Reshaping a minibinder against a Mesorhizobium Orf3-like protein

The starting design is a 66-residue minibinder that lays its second and third helices across a loop-rich face of its target, a plasmid pRiA4b Orf3-like domain-containing protein from Mesorhizobium.

Target sequence: MTEPATLIFRASLRARLYRDIEVSSSSTLADLAEAICAAFGFDMDHTYGFYSKLTGKLFDSPQRFELFADIAGGGFRSVKGTRVTTAFQKVGSAMTFLYDYGDEWRFRAEVIGTGQALPEANYPRIVGKIGRAPPQCPDIDDE

Starting binder: MKYEYNGKEITQEEFEQAIVEAANGKTSPKKIIEAVYEKMKAEGLIGDAEYAYKLVDRLIKELKAQ

Backbone model:
């Protein structure tokens, strides 16, 4: 498969709540995680991972990419050392982005398109947006 | 699930305590994540990943509630 210059990810909390984010094909999964959090107005201040299962028990996923995986035995890969094109190999490829293992924010991250790098554009960039982002820490904001 | 510290088998409670101790006194979520990562990397702290992430994120939530 020829590697495109950019990938467009749809990161969804549900069907009518998503952000479409264009990233460089050289981006790591860590870069994608930061882009998703920024697109939803979340601070990047929790642990996270990407999982090949889209439902159910994510830790049973055949592929797991996690924040601390580069220092533990186990055969799983680090988000910091893995490019998005390694984890998402074609349009339609999807994984779960689990952010904050306590609150368990589960974003569905799907490649919905590819593109050419625009000379004047900065990546990542938001290219689509539906729905109002929820508060990151509802328990702390509960009054 | 097997827990280890510097090549020696430990209990889940000892694994938890090592993480809690690494996070102790840290003033930001990024510092907690960094301290736990360095303890795993430098001292060979190995254990159930799901448990570790849940514990780290709980400690971060507690920090933010202060």
């Amino acid at each position: 498969m020829t590697e495109p210059a950019t990938l467009i990810f749809r990161a969804s909390l549900r069907a009518r709540l998503y952000r479409d984010i264009e990233v460089s094909s050289s981006s790591t999964l860590a870069d994608l995680a930061e882009a998703i959090c920024a697109a939803f107005g979340f601070d990047m201040d929790h642990t996270y991972g990407f999982y090949s299962k889209l439902t159910g028990k994510l830790f049973d996923s055949p592929q797991r990419f996690e924040l601390f995986a580069d220092i533990a035995g186990g055969g799983f890969r680090s988000v910091k050392g893995t490019r998005v094109t390694t984890a998402f190999q074609k349009v339609g490829s999807a994984m779960t982005f689990l952010y904050d293992y306590g609150d368990e924010w589960r974003f569905r991250a799907e490649v919905i398109g590819t593109g050419q790098a625009l000379p004047e554009a900065n990546y990542p960039r938001i290219v689509g947006k539906i729905g109002r982002a929820p508060p990151q820490c509802p328990d702390i904001d509960d009054e | 699930m097997k827990y280890e510290y510097n090549g020696k088998e430990i209990t889940q409670e000892e694994f938890e305590q090592a993480i809690v101790e690494a996070a102790n006194g840290k003033t930001s979520p990024k510092k907690i994540i960094e301290a736990v990562y360095e303890k795993m990397k430098a001292e060979g702290l190995i254990g159930d990943a799901e448990y570790a992430y849940k514990l780290v994120d709980r400690l971060i939530k507690e920090l933010k509630a202060q």

On binder helix 2, I33, V36, Y37 and M40 gather around the target's F68. On helix 3, Y53 lies among the target's T47, E66, F68 and Y101, D57 meets the target's H46 and T47, and lysines near the end pair with acidic residues.

All structures and outcomes here are computed predictions, and none has been confirmed by experiment. Each round makes substitutions in the parent sequence, meaning the best binder so far.

Round 1. E50->R reverses the charge of a helix 3 residue that rests against the target's F59. Upon this substitution, the complex is predicted to form more readily, and R50 joins the parent sequence. The arginine still touches F59, while binder Y53 and K64 gain hydrogen bonds to the target's E66 and H46, respectively. A positive charge probably suits this acidic surface better.

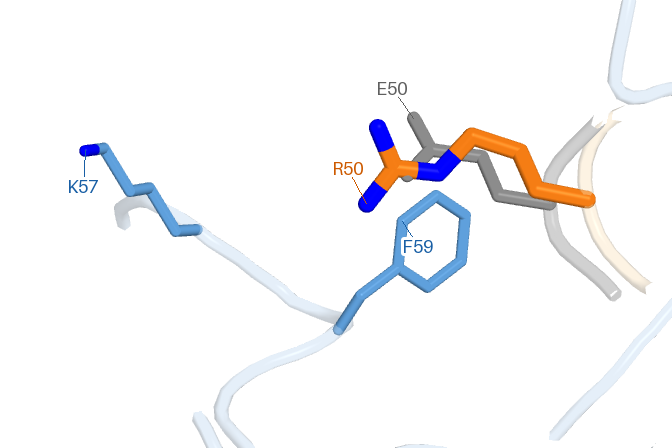
E50->R near target K57 and F59, with the old side chain in gray, the new one in orange and target residues in blue. In every panel, a dashed line is a polar contact in that particular model; a bond that most other predictions lack is treated as absent in the text.

Round 2. Y53->S shrinks the helix 3 tyrosine that touches the target's T47, E66, F68 and Y101 and hydrogen-bonds to E66 and the F68 backbone. Judged against the parent sequence, it confers greatly diminished predicted binding and is dropped. Serine stays beside T47 and Y101 but loses E66 and F68, apparently too short to span the site.

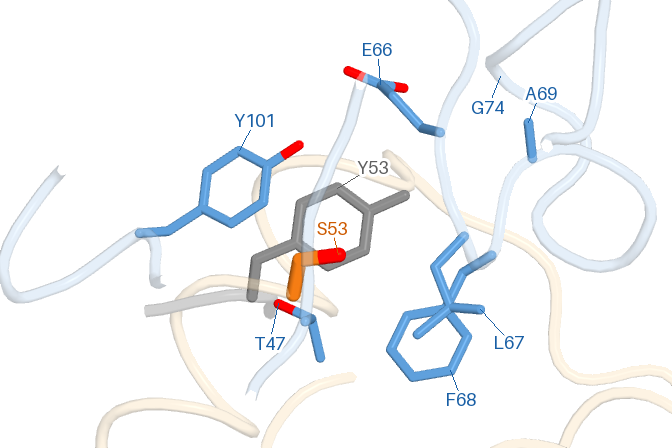
Y53->S with target T47, E66, F68 and Y101.

Round 3. I33->M and K41->V in helix 2 come with K64->Q in helix 3. I33 touches the target's H46, T47 and F68, K41 its I71, and K64 its D45 and H46. Benchmarked against the parent sequence, the variant ranks far lower for predicted binding and is discarded. Methionine trades F68 for D45, valine loses I71, and glutamine reduces the D45 salt bridge to a hydrogen bond. Any of these could contribute.

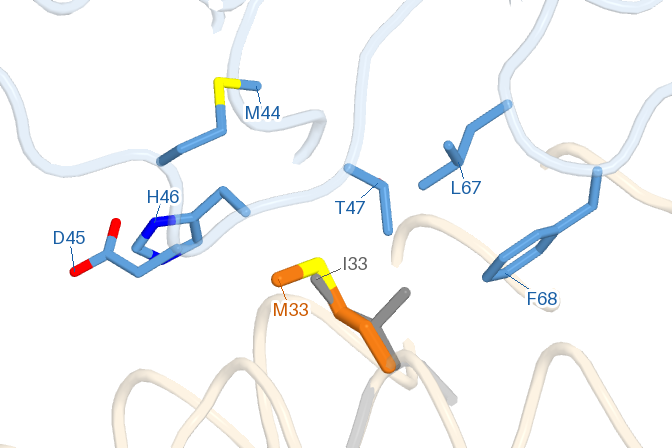
I33->M with target D45, H46, T47 and F68.

Round 4. I46->K changes a loop residue that grazes the target's A72. In helix 3, A49->F replaces an alanine that brushes the target's G73 and G74, and Y51->L alters a residue with no lasting target contact. With these in place, the modelled binder engages the target more readily, and all three are kept. Only F49 makes steady contact, settling against the target's F68, I71 and A72. Covering that hydrophobic patch is a plausible benefit, though this round cannot separate the substitutions.

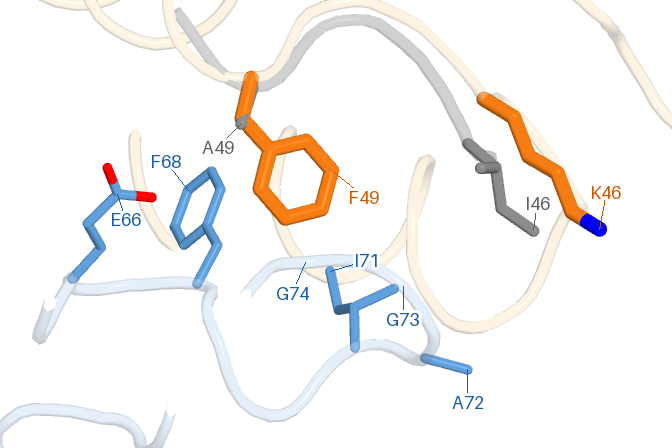
A49->F and I46->K with target F68, I71, A72, G73 and G74.

Round 5. A65->K adds a charge at the end of helix 3, away from the interface. If it is introduced, binding is expected to stay about the same, so the parent sequence keeps alanine. The lysine finds no partner on the target either, which likely explains the indifference.

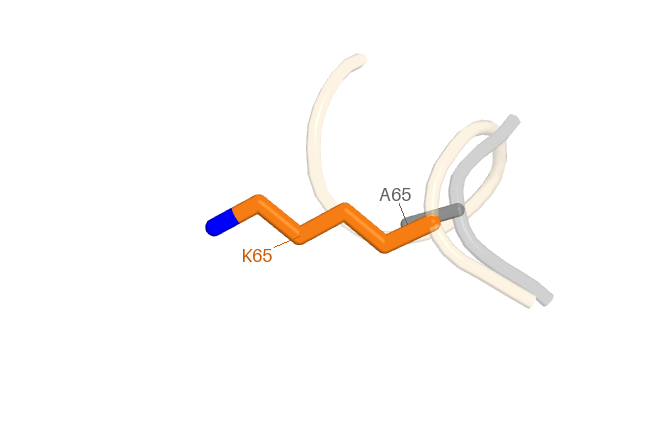
A65->K, with no target residue close enough to draw.

Round 6. D57->E lengthens the helix 3 aspartate that hydrogen-bonds to the target's H46 and T47 and to the backbone of its T47 and Y101. Upon this change, the modelled complex forms far less readily, and D57 stays. Glutamate retains the bonds to H46 and T47 but loses the one to Y101. Since the charge is unchanged, the extra length probably spoils a precise fit.

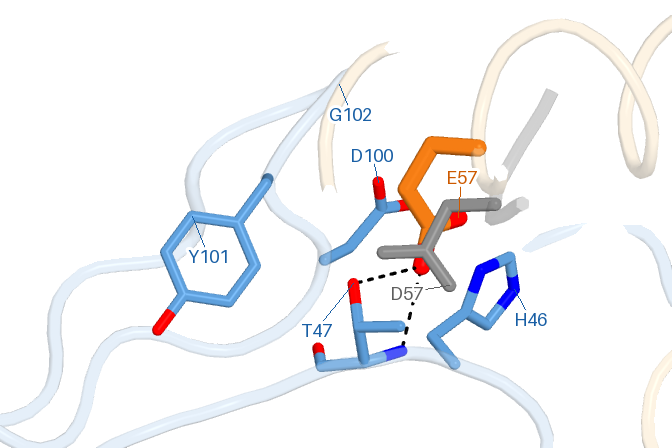
D57->E with target H46, T47, D100, Y101 and G102.

Round 7. Y5->K replaces a loop tyrosine that has no steady contact with the target. Judged against the parent sequence, it confers improved predicted binding and is carried forward. K5 makes no steady contact either. Elsewhere, binder K46 gains a hydrogen bond to the target's I71 backbone, and binder R50 now pairs with the target's E66 and touches its F76. The effect may be indirect or electrostatic, but contacts at position 5 do not explain it.

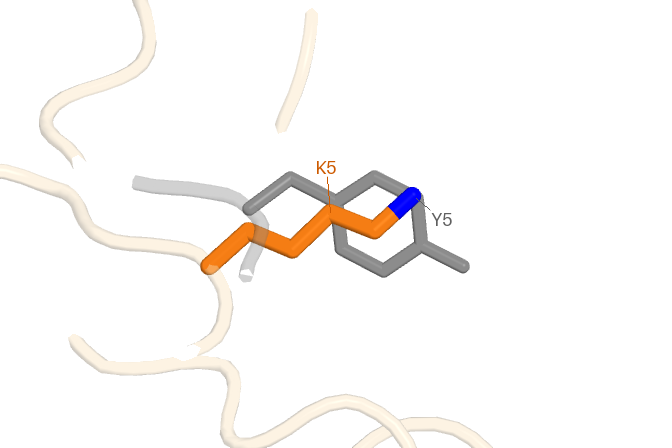
Y5->K, with no target residue near enough to show.

Round 8. R50->S removes the arginine that lies against the target's F59, F76 and Y101 and forms a salt bridge with its E66. Benchmarked against the parent sequence, the variant ranks lower for computed binding and is set aside. Serine keeps only F59, suggesting that reach and positive charge are useful here.

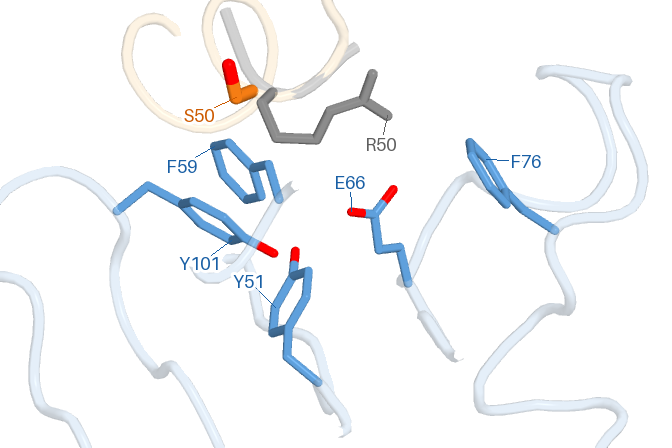
R50->S with target F59, E66, F76 and Y101.

Round 9. F49->V trims the side chain covering the target's F68, I71 and A72. Carrying valine, the binder is predicted to bind less readily, so F49 remains. Valine touches F68 and A72 but misses I71, and binder K46 loses its bond to that residue's backbone. A small hydrophobic group seems unable to fill the ring's space.

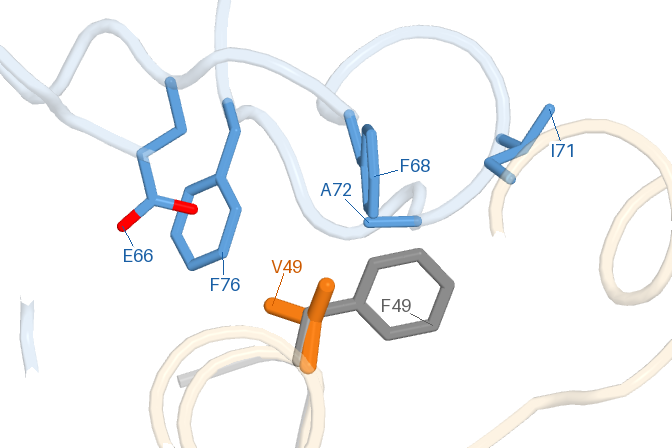
F49->V with target F68, I71 and A72.

Round 10. D57->N swaps the carboxylate held by the target's H46, T47 and Y101 for an amide of similar size. If it is introduced, binding is expected to weaken sharply, and it is not kept. Asparagine still hydrogen-bonds to T47 but no longer to H46 or the Y101 backbone. Although the target's D100 is close and also negative, the carboxylate's hydrogen bonds appear to outweigh any repulsion.

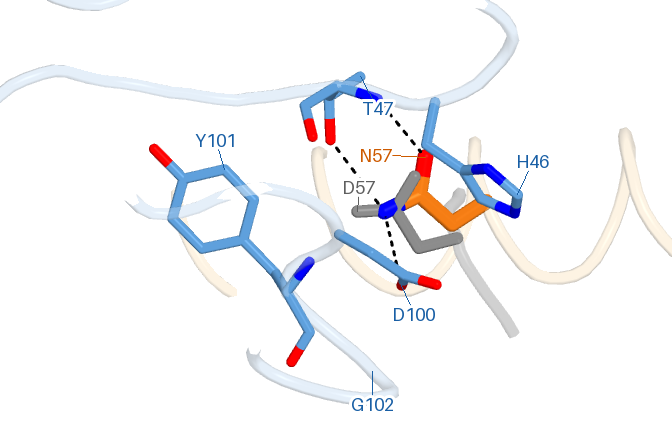
D57->N with target H46, T47, D100 and Y101.

Round 11. Y37->F, F49->L and R50->E arrive together. In helix 2, Y37 touches the target's F68 and I71 and hydrogen-bonds to its D70. F49 covers the same hydrophobic patch, and R50 pairs with the target's E66. Upon these substitutions, the complex is predicted to form less readily, and the parent sequence stands. Phenylalanine loses D70, leucine only skims the surface, and glutamate keeps just the target's F59. The cost may be shared among them.

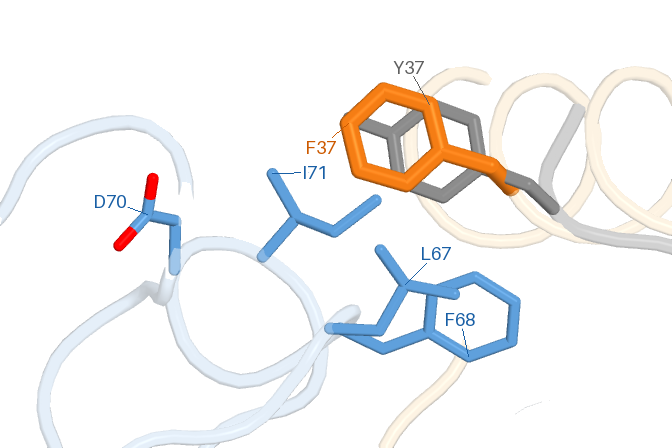
Y37->F with target F68, D70 and I71.

Round 12. Y37->I puts a branched aliphatic side chain where tyrosine meets the target's F68, D70 and I71. Judged against the parent sequence, it confers much weaker predicted binding and is dropped. Isoleucine keeps F68 and I71 but loses D70, while binder I33 and M40 slip off F68. Tyrosine probably supplies both a polar anchor and a shape that organizes its neighbors.

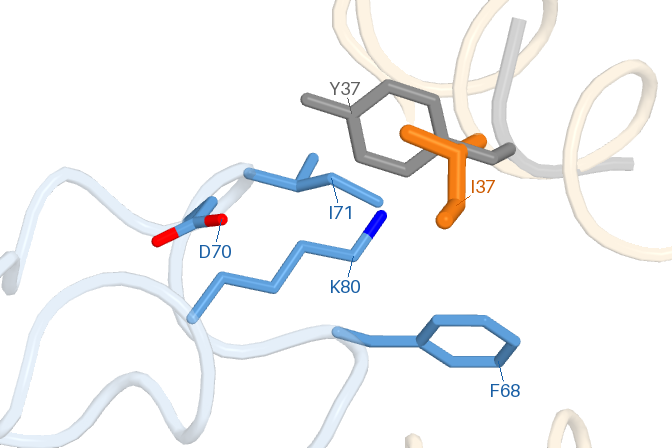
Y37->I with target F68, D70, I71 and K80.

Round 13. P29->A replaces a proline early in helix 2 that leans on the target's D45. Benchmarked against the parent sequence, the variant ranks about equally for predicted binding, and proline is retained. Alanine touches D45 too, so this contact does not seem to need the ring.

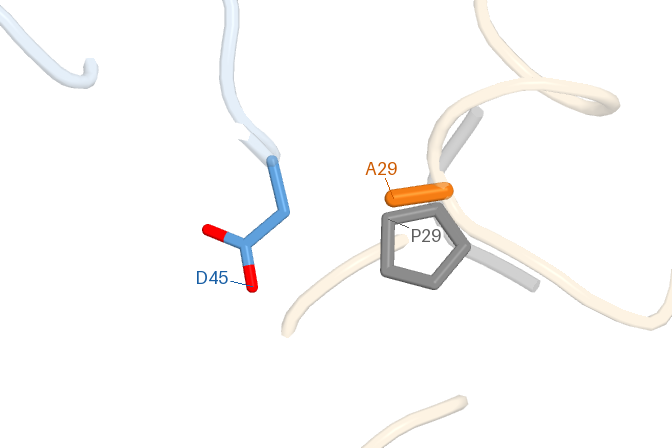
P29->A beside target D45.

Round 14. I60->Y enlarges a helix 3 residue that sits against the target's H46. With tyrosine there, the modelled binder binds far less readily, and I60 stays. The new ring contacts the target's D45 instead. Binder D57 and K64 lose their hydrogen bonds to H46, and K64 loses its salt bridge to D45, suggesting that the bulk disrupts the surrounding polar network.

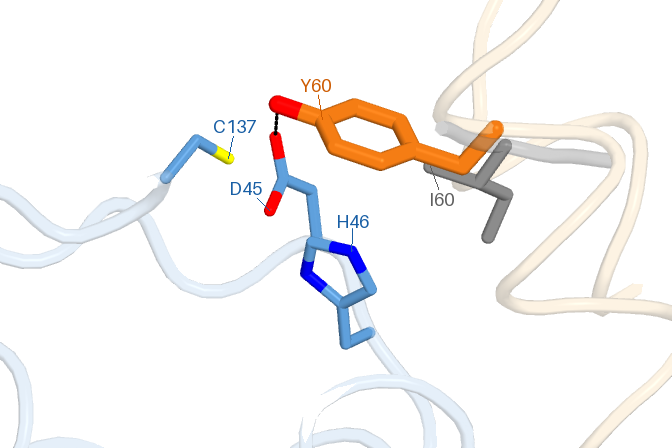
I60->Y with target D45, H46 and C137.

Round 15. Y37->V, R50->I and V56->A shorten side chains whose target partners include D70, E66 and T47, respectively. If they are introduced together, binding is expected to weaken greatly, so none is kept. Valine loses D70, isoleucine cannot form the salt bridge, and alanine in helix 3 hardly reaches T47. The result resembles round 12, but cannot be assigned to position 37 alone.

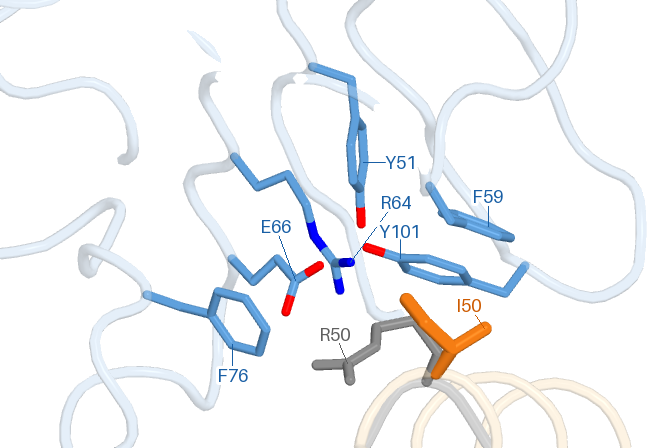
R50->I with target F59, E66, F76 and Y101.

Round 16. F49->E places an acid where the ring covers the target's F68, I71 and A72. Upon this substitution, the computed complex forms less readily, and phenylalanine stays. Glutamate gives up that packing and sits near the target's E66, which loses its hydrogen bond to binder Y53. Lost hydrophobic contact and charge repulsion are both likely costs.

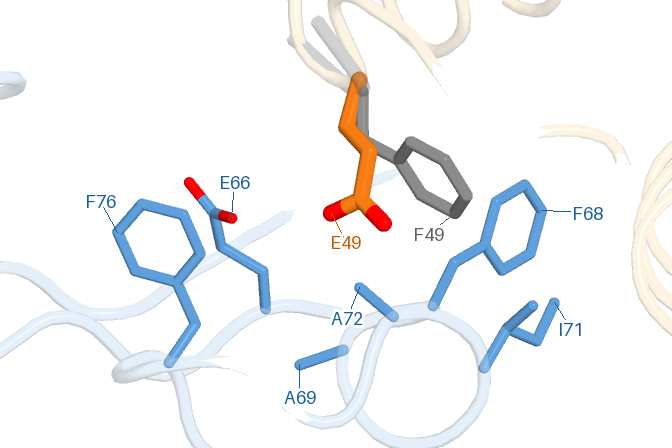
F49->E with target E66, F68, I71 and A72.

Round 17. F49->Q, V56->I and D57->N all fall in helix 3, where F49 covers the target's hydrophobic patch, V56 touches its T47, and D57 bonds to its H46, T47 and Y101. Judged against the parent sequence, the set confers sharply diminished predicted binding and is discarded. Glutamine touches only the target's A72, while isoleucine adds contact with its F68. Asparagine gains a hydrogen bond to the target's D100 but loses those to H46 and Y101. Given round 10, D57->N could be enough to explain the drop.

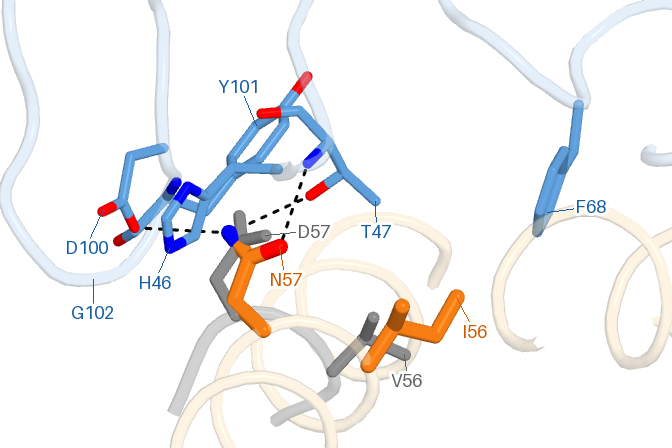
D57->N and V56->I with target H46, T47, F68, D100 and Y101.

Round 18. I33->P changes the helix 2 residue nestled against the target's H46, T47 and F68. Benchmarked against the parent sequence, the variant ranks lower for predicted binding and is left behind. Proline loses H46 and only grazes the others, and new contacts from binder K30 and K61 do not compensate. Its shorter reach is a likely cause, and it may also strain the helix.

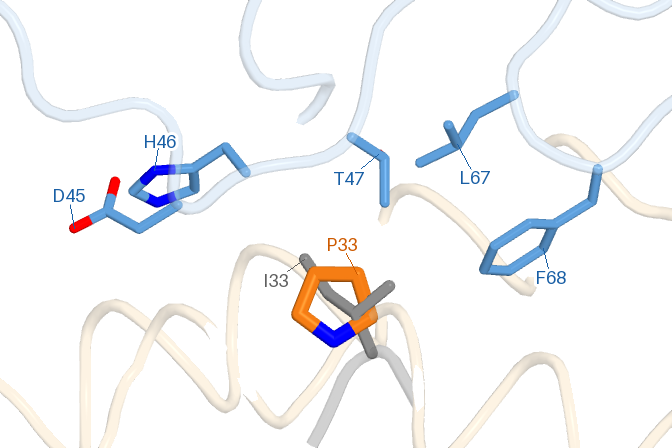
I33->P with target H46, T47 and F68.

Round 19. Y37->H, K41->F and Y53->E span both helices. Y37 bonds to the target's D70, K41 touches its I71, and Y53 bonds to its E66 and F68 backbone. So altered, the binder is predicted to bind far less readily, and the parent sequence is unchanged. Histidine preserves the contacts of Y37, but phenylalanine loses I71. Glutamate finds new hydrogen bonds yet loses E66. Replacing the ring at position 53 with an acid may be costly, though that change is not isolated here.

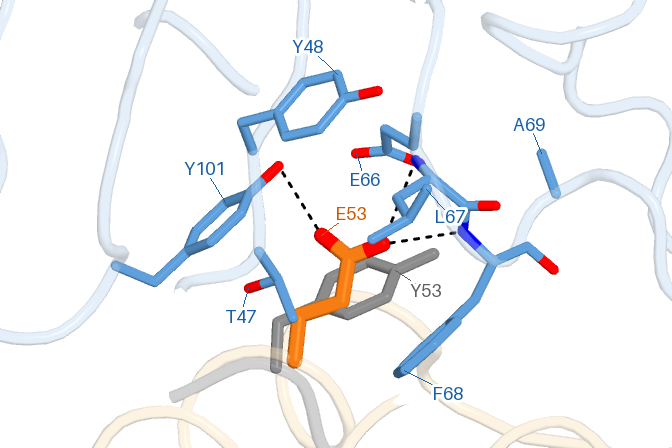
Y53->E with target T47, E66, L67, F68 and Y101.

The best design overall is the one from round 7, which carries Y5->K, I46->K, A49->F, E50->R and Y51->L. It ranks far above the starting design for predicted binding, and its interface is modelled with confidence.

Final binder: MKYEKNGKEITQEEFEQAIVEAANGKTSPKKIIEAVYEKMKAEGLKGDFRLAYKLVDRLIKELKAQ

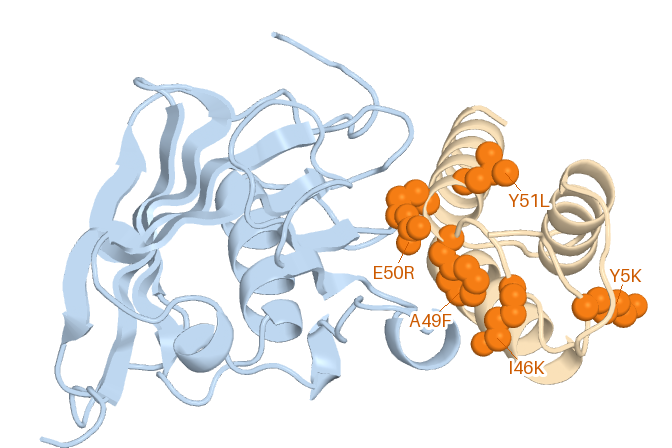
The final complex, with the target in pale blue, the binder in pale orange and side chains that differ from the start as orange spheres.

So what does this target want? At the center, the predictions favor a binder with aspartate at 57, bonding to the target's H46, T47 and Y101 backbone, and tyrosines at 37 and 53, which touch the target's F68 while bonding to its D70 and E66, respectively. Around them, they favor phenylalanine at 49 over the target's F68, I71 and A72, arginine at 50 to reach its E66, and isoleucines at 33 and 60 against its H46. Lysine at 64 pairs with the target's D45, though it is never tested alone.

The predictions tolerate alanine at binder position 29 and lysine at 65, and prefer lysine to tyrosine at 5 for unclear reasons. They argue against lengthening or neutralizing the binder's D57, giving up its aromatic rings at 37, 49 or 53, placing acids at 49 or 50, putting proline at 33, or crowding position 60 with a large ring.